# Side-chain replacements in a minibinder for a Flavobacterium DUF1508 protein

The target is a DUF1508 domain-containing protein from Flavobacterium, or possibly one domain of it: MGKFVTTKKPCGKYQVILKSKAGNILLLSSEYTAKISCKKTIELLRIYSQDADKYQKKTTVDWEFYFYLKSKNGQTIGTSPKYLSTFSREQVIERIKKTAPLADVEDLS

The starting design is an 88-residue minibinder: FEELERLHNIARLRMKYVSRRFQRREELRRRGRSDPALDADIRAGAEAALRAIEPLVAELRRLGGYKYYQRDANRMEYYARYYLRALA

The two are predicted to dock like this:
């Protein structure tokens, strides 16, 4: 089962990472100064991961594919890693949809 | 399916090379400059990308198509041809 992992970065800020069961990074949140922001972001990720319209898909100049996950107000609540095909990107989106609603929270901060 | 991924990545790497150099060309052009060696490299790179896309398209046809890889191949071909058209 995948997990939300809350970490404290060397800079002192907090970040949420959604990981697959295999430990692969599926989404990275923004960095926050307050840990309560991570808790709020996790709940937004559970909700908005279910809405296909909240995935803003991107292609880099290097022909890598990634996406942002947006909240209702248009704020970015998650950023994906970069993938080498749009197929791989779509597979990750489907995994996020299955994982995020019920993923446990692991607080490593 | 692994062959499709391999052919896609070969084409993508060719597109990565030429797209980076085209971005550089556009930067020079905005400053009123040109670089014939860069232009020649872009032409050769775009032609190499089109050649790499051919077996990808053939594999897609053999498999009966596949939405995401077909869209990727179409987009790569469009930009490679656009780069060639943009060169004087």
């Amino acid at each position: 089962m995948g997990k939300f992992v809350t970490t404290k970065k060397p800079c002192g800020k907090y970040q949420v990472i959604l990981k697959s069961k295999a430990g692969n990074i599926l989404l990275l949140s923004s960095e926050y100064t307050a840990k309560i922001s991570c808790k709020k972001t996790i709940e937004l990720l559970r909700i908005y991961s279910q809405d296909a319209d909240k995935y803003q898909k991107k292609t880099t100049v290097d022909w890598e594919f990634y996406f942002y996950l947006k909240s209702k107000n248009g704020q970015t609540i998650g950023t994906s890693p970069k993938y080498l095909s749009t197929f791989s990107r779509e597979q990750v989106i489907e995994r996020i949809k299955k994982t995020a609603p019920l993923a446990d929270v692991e607080d490593l901060s | 399916f692994e062959e499709l991924e391999r052919l896609h990545n070969i084409a993508r790497l060719r597109m990565k090379y030429v797209s980076r150099r085209f971005q550089r060309r556009e930067e020079l052009r905005r400053r009123g400059r040109s670089d014939p060696a860069l232009d020649a490299d872009i032409r050769a790179g775009a032609e190499a990308a089109l050649r790499a896309i051919e077996p990808l398209v053939a594999e897609l046809r053999r498999l009966g198509g596949y939405k995401y890889y077909q869209r990727d191949a179409n987009r790569m071909e469009y930009y490679a041809r656009y780069y060639l058209r943009a060169l004087a």

On the target, the site combines a loop and strand running from Val61 to Phe65, a loop holding Leu84 and Ser85, and a helix carrying Thr86, Phe87 and Glu90. The binder meets it mainly with helices 1 and 3. All structures and outcomes here are computed predictions, untested by experiment.

Each step is compared with the working design, the best one so far.

## Step 1: Asn9 to Val

The binder's Asn9, on helix 1, grazes the target's Leu84. Upon its replacement with valine, the complex is predicted to form far less readily, and the change is dropped.

No reliable pose emerges. So faint a contact does not explain the loss, though the position may prefer a polar side chain.

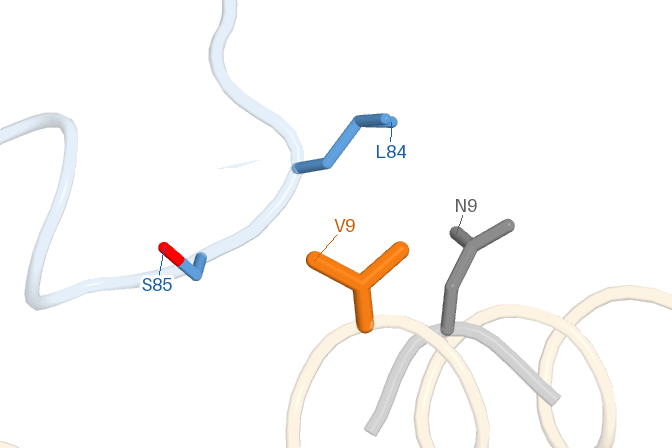
Asn9 to Val beside Leu84 and Ser85, with the old side chain gray, the new one orange and target residues blue. The close-ups each come from a single predicted structure, whose polar contacts are dashed; some don't hold up in repeat predictions, and the text doesn't count them.

## Step 2: Lys16 to Arg, Gln23 to Asp

On binder helix 1, Lys16 rests against the target's Asp62, while Gln23 brushes the target's Val61. What these replacements produce is much weaker predicted binding, so neither stays.

The variant's placement is uncertain. Arginine keeps the positive charge but is bulkier, and aspartate adds negative charge near an acidic loop. Either could be responsible.

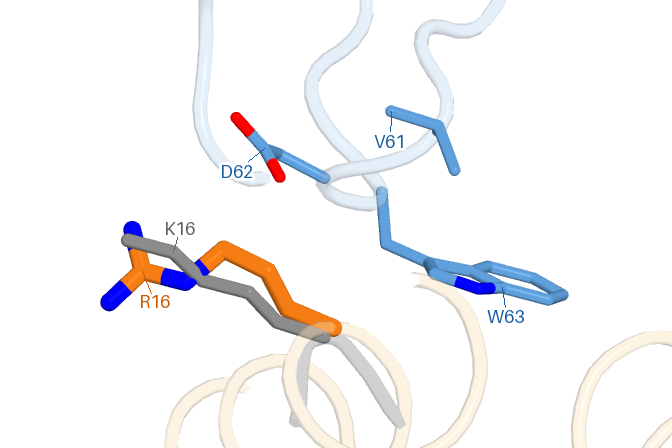
Lys16 to Arg, overlaid on the earlier pose, near target Val61, Asp62 and Trp63.

## Step 3: Tyr69 to Phe

Tyr69, on binder helix 3, lies against the target's Ser85 and Phe87. Predicted binding after this replacement improves, and Phe69 joins the working design.

Phenylalanine touches the same residues. The ring probably does the useful work, and removing the hydroxyl may spare the cost of partly burying a polar group.

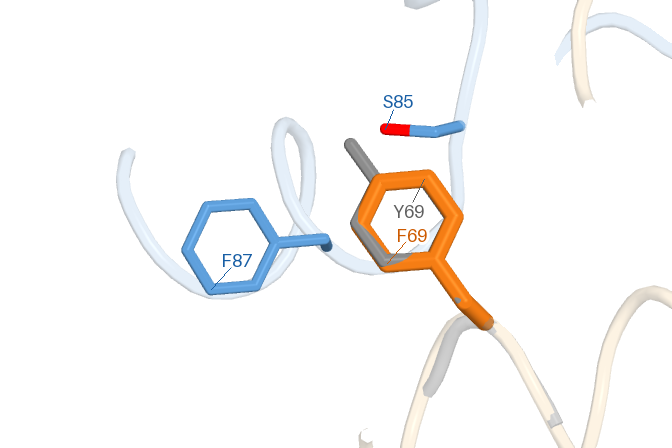
Tyr69 to Phe with target Ser85 and Phe87.

## Step 4: Ser19 to Arg

The binder's Ser19, on helix 1, hydrogen-bonds to the target's Trp63. With arginine here, the modelled complex seems far more loosely bound, and serine stays.

There is no dependable pose. A long, charged side chain probably cannot reproduce serine's short-range bond.

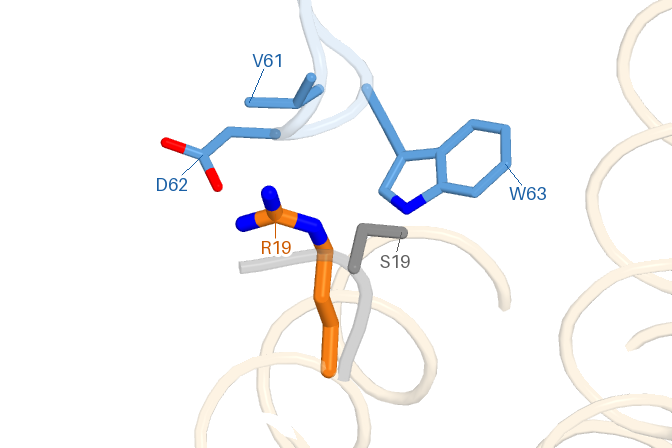
Ser19 to Arg near target Val61, Asp62 and Trp63.

## Step 5: Ser19 to Phe

The same serine, bonded to the target's Trp63, now becomes aromatic. This variant's predicted engagement with the target fades sharply, and it is set aside.

Again no convincing pose appears. Phenylalanine has no hydroxyl to offer, and its ring may be too large for the space.

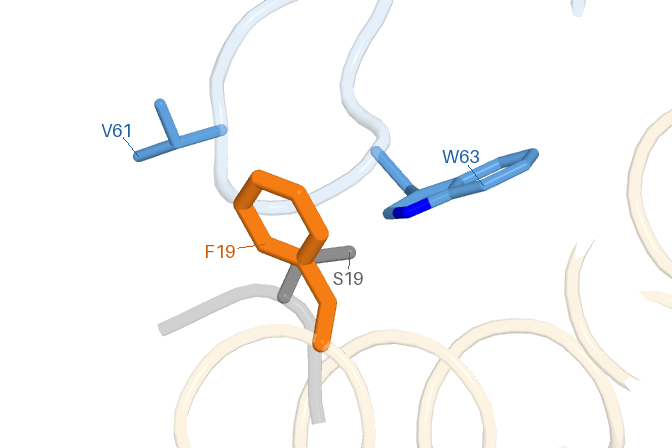
Ser19 to Phe near target Val61 and Trp63.

## Step 6: Ile10 to Gln

Ile10, on binder helix 1, has no consistent contact with the target. Upon its replacement with glutamine, the complex is predicted to form more readily, and Gln10 is kept.

Glutamine makes no lasting contact either, so the interface offers no explanation. A polar, helix-friendly residue may simply suit the binder's own fold.

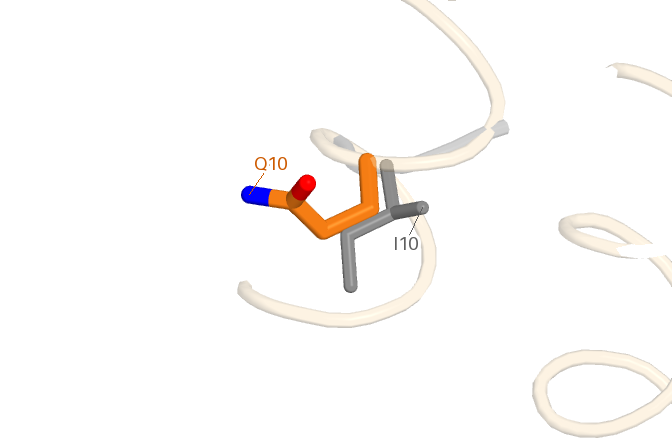
Ile10 to Gln, with no target residue close enough to draw.

## Step 7: Tyr79 to His

Tyr79, on binder helix 3, leans on the target's Trp63. What histidine produces is essentially unaltered predicted binding, so the working design keeps tyrosine.

His79 maintains the contact, suggesting that a smaller, more polar ring can do the same job.

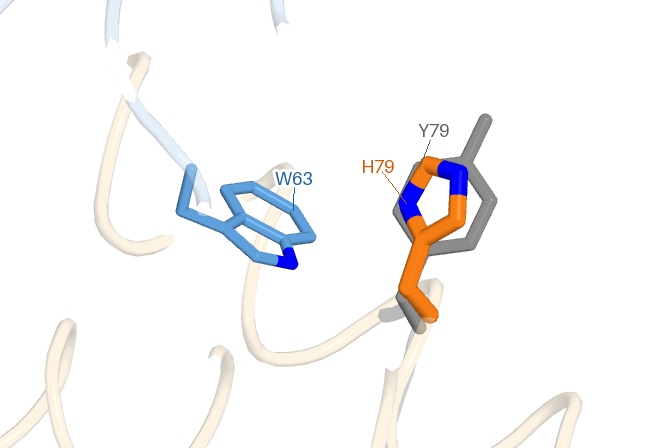
Tyr79 to His with target Trp63.

## Step 8: Asn9 to Glu, Met76 to Phe

The binder's Asn9 skims the target's Leu84, and Met76, on helix 3, sits against the target's Trp63. Computed binding after these replacements improves, and both are carried forward.

Each new residue keeps its predecessor's contact. Phenylalanine may give the tryptophan a broader, firmer partner, while glutamate keeps position 9 polar and favors a helix. Their contributions cannot be separated.

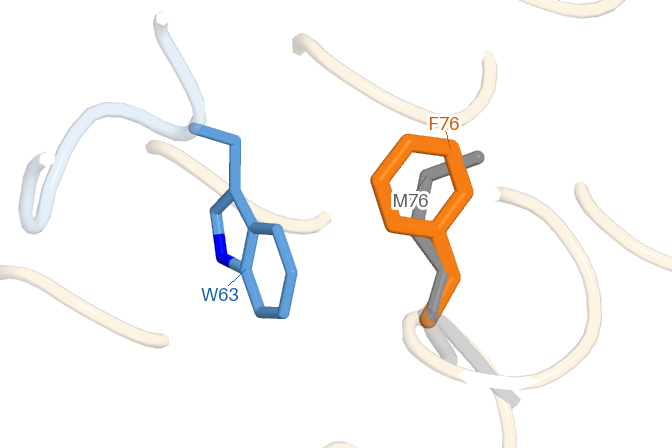
Met76 to Phe with target Trp63.

## Step 9: Phe22 to Tyr

Phe22, on binder helix 1, makes no regular contact with the target. With tyrosine, the modelled complex seems about as tightly bound, and Phe22 remains.

Tyr22 also stays clear of the interface, so its hydroxyl probably has little to gain or disturb.

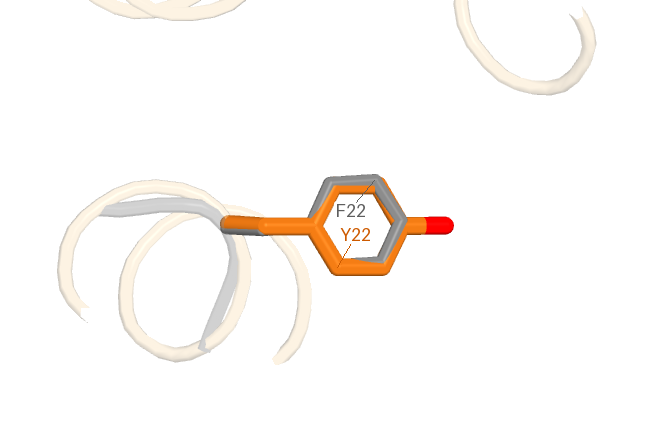
Phe22 to Tyr, with no target residue near enough to show.

## Step 10: Phe1 to Arg

Phe1, at the binder's N-terminus, touches the target's Phe87. The arginine variant's predicted engagement holds roughly steady, leaving the working design unchanged.

Arg1 has no stable target contact. The original ring pairing apparently adds little, perhaps because chain ends are mobile.

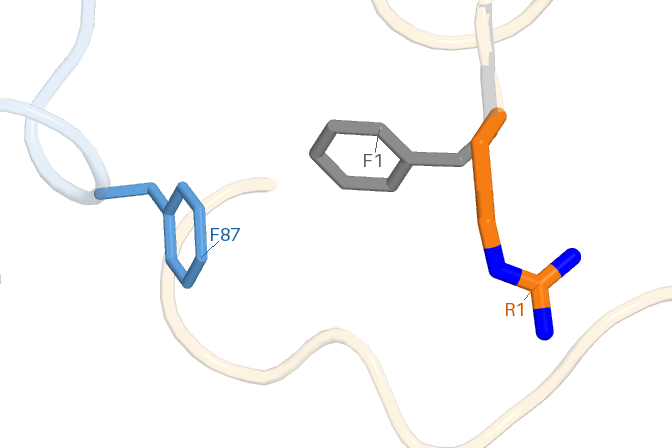
Phe1 to Arg near target Phe87.

## Step 11: Asp72 to Asn, Arg75 to Leu

On binder helix 3, Asp72 hydrogen-bonds to both the backbone and side chain of the target's Thr86, and Arg75 lies against the target's Trp63. Upon these replacements, the complex is predicted to form much less readily, and both are discarded.

No trustworthy pose remains. Neutral asparagine may be a poorer hydrogen-bond acceptor at the start of the target's helix, and leucine cannot offer tryptophan a cation–π interaction. Either loss could matter.

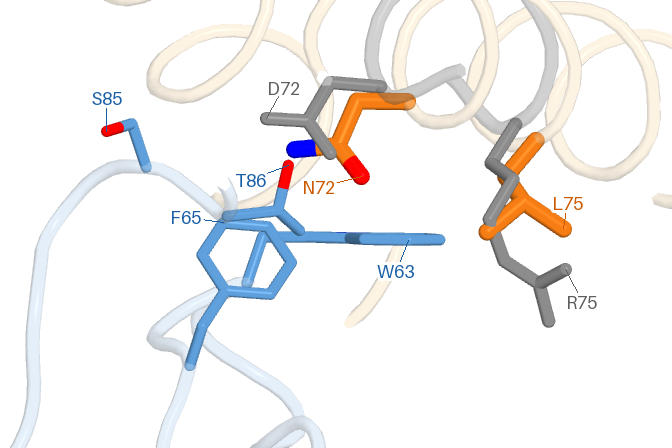
Asp72 to Asn and Arg75 to Leu with target Trp63, Phe65, Ser85 and Thr86.

## Step 12: Lys16 to Glu, Tyr68 to Trp

The binder's Lys16 meets the target's Asp62, while Tyr68, on helix 3, covers the target's Thr86, Phe87 and Glu90. What this pair produces is far weaker predicted binding, so it is rejected.

The variant cannot be placed with confidence. Glutamate may repel the aspartate, tryptophan may crowd the target's helix, or both.

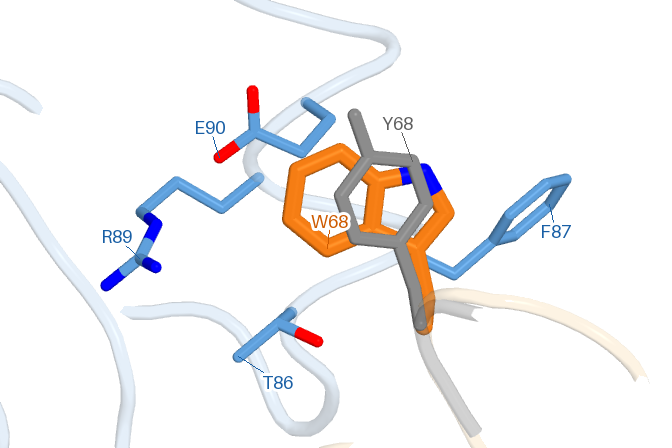
Tyr68 to Trp, overlaid on the earlier pose, near target Thr86, Phe87, Arg89 and Glu90.

## Step 13: Phe69 to Met

The binder's Phe69 now rests on the target's Phe87. Predicted binding after replacement with methionine deteriorates, and phenylalanine stays.

Met69 holds no steady contact. Since tyrosine and phenylalanine both reach the target, the position seems to need a ring, beyond mere hydrophobicity.

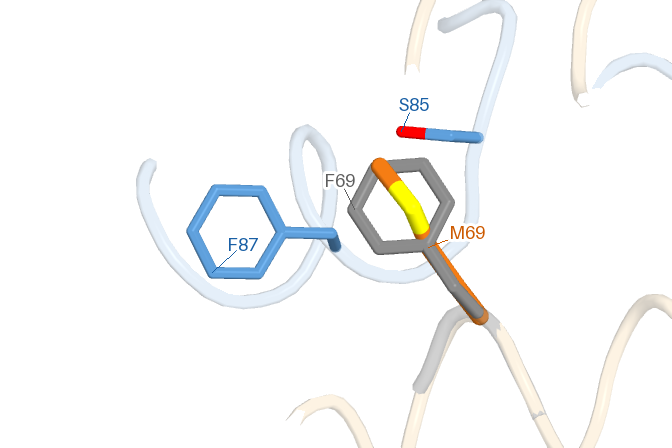
Phe69 to Met near target Ser85 and Phe87.

## Step 14: Ser19 to Asp

The binder's Ser19 still supplies its hydrogen bond to the target's Trp63. With aspartate, the modelled complex seems much more loosely bound, and serine is retained.

Asp19 only grazes the target's Val61 and Trp63. The hydrogen bond is gone, and the binder's Gln23 loses its packing against Val61. Together with arginine and phenylalanine, this suggests a spot that needs a small, neutral hydrogen-bonding group.

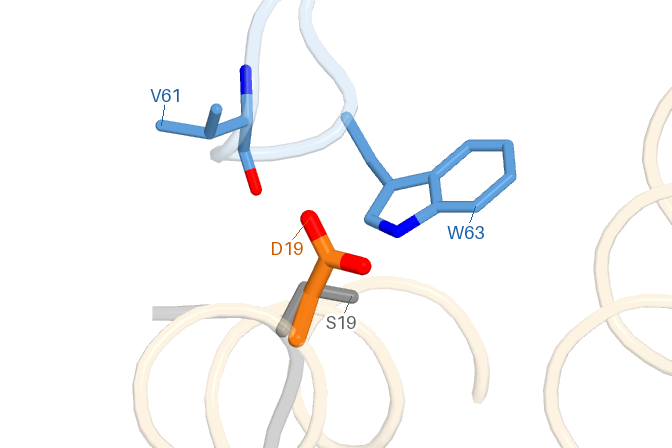
Ser19 to Asp near target Val61 and Trp63.

## Step 15: Arg12 to Glu, Tyr79 to Val

Arg12, on binder helix 1, hydrogen-bonds to the backbone of the target's Asp62 and lies along its Trp63 and Leu84. The binder's Tyr79 also touches Trp63. This variant's predicted engagement falls steeply, and neither replacement is adopted.

No credible pose results. Glutamate cannot donate arginine's hydrogen bond, and valine lacks the ring shared by tyrosine and histidine, so both are plausible causes.

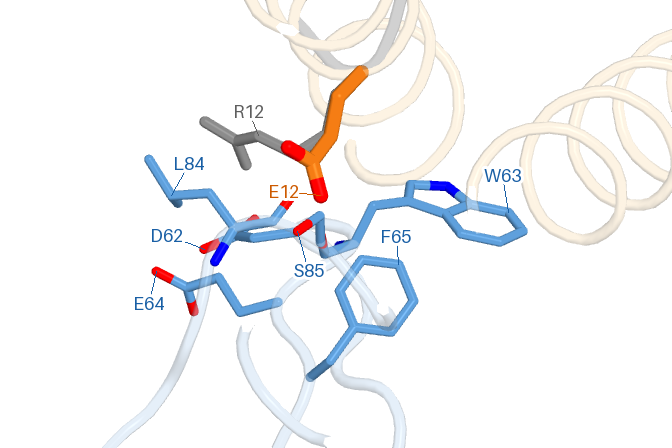
Arg12 to Glu, overlaid on the earlier pose, with target Asp62 through Phe65, Leu84 and Ser85.

## Step 16: Tyr68 to Ala, Phe76 to Leu

The binder's Tyr68 spans the target's Thr86, Phe87 and Glu90, and Phe76 presses on the target's Trp63. Upon these replacements, the complex is predicted to form less readily, so both aromatics stay.

Ala68 still touches Phe87 and hydrogen-bonds to Thr86 through its backbone. Leu76 keeps contact with Trp63, and the binder's Arg71 gains a salt bridge to Glu90. These apparently fail to offset the lost ring surface, though neither replacement can be singled out.

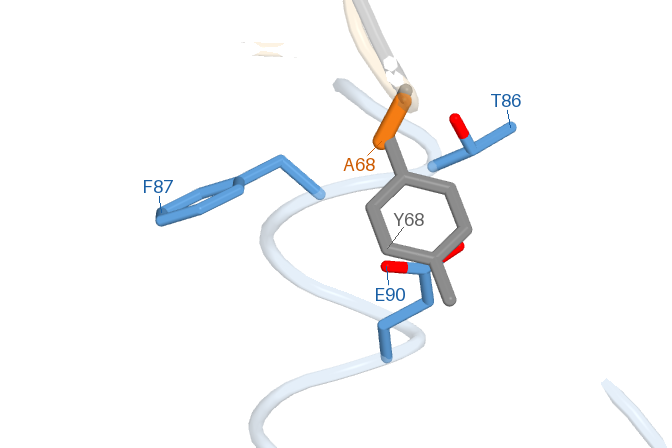
Tyr68 to Ala with target Thr86, Phe87 and Glu90.

## What this target wants

The best design comes from step 8 and carries Asn9 to Glu, Ile10 to Gln, Tyr69 to Phe and Met76 to Phe. Its interface is confidently modelled, and it is predicted to bind far better than the start.

Its sequence: FEELERLHEQARLRMKYVSRRFQRREELRRRGRSDPALDADIRAGAEAALRAIEPLVAELRRLGGYKYFQRDANRFEYYARYYLRALA

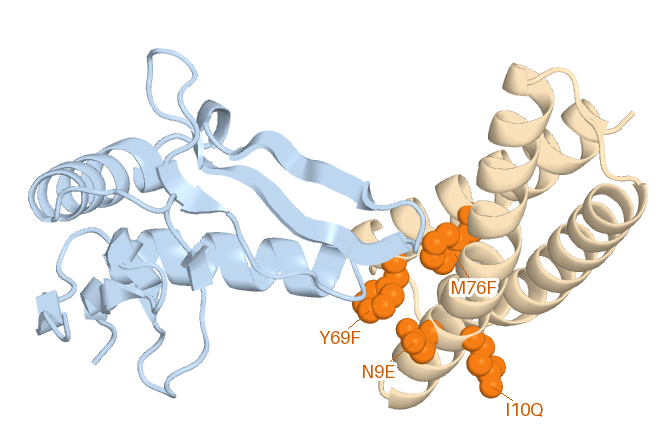
The final complex, with the target pale blue, the binder pale orange and the changed side chains as orange spheres.

The predictions favor surrounding the target's Trp63 with the binder's Arg12, Met15, Arg75, Phe76 and a ring at 79, either tyrosine or histidine. Binder position 19 appears to need serine's small hydroxyl. Beside the target's Asp62, the favored design keeps Arg12's backbone hydrogen bond, Lys16's contact and Arg20's salt bridge.

At the target's helix, the predictions favor the binder's Asp72 bonded to Thr86, with Tyr68 and Phe69 against Phe87. Evidence for binder positions 12, 16, 68, 72, 75 and 76 comes from paired replacements, so their individual importance is uncertain.

Polar residues are favored at binder positions 9 and 10, while 1 and 22 tolerate the changes tried. The predictions argue against bulk or charge at 19, valine at 9, methionine at 69 and, more tentatively, acidic side chains facing the target's Asp62 loop.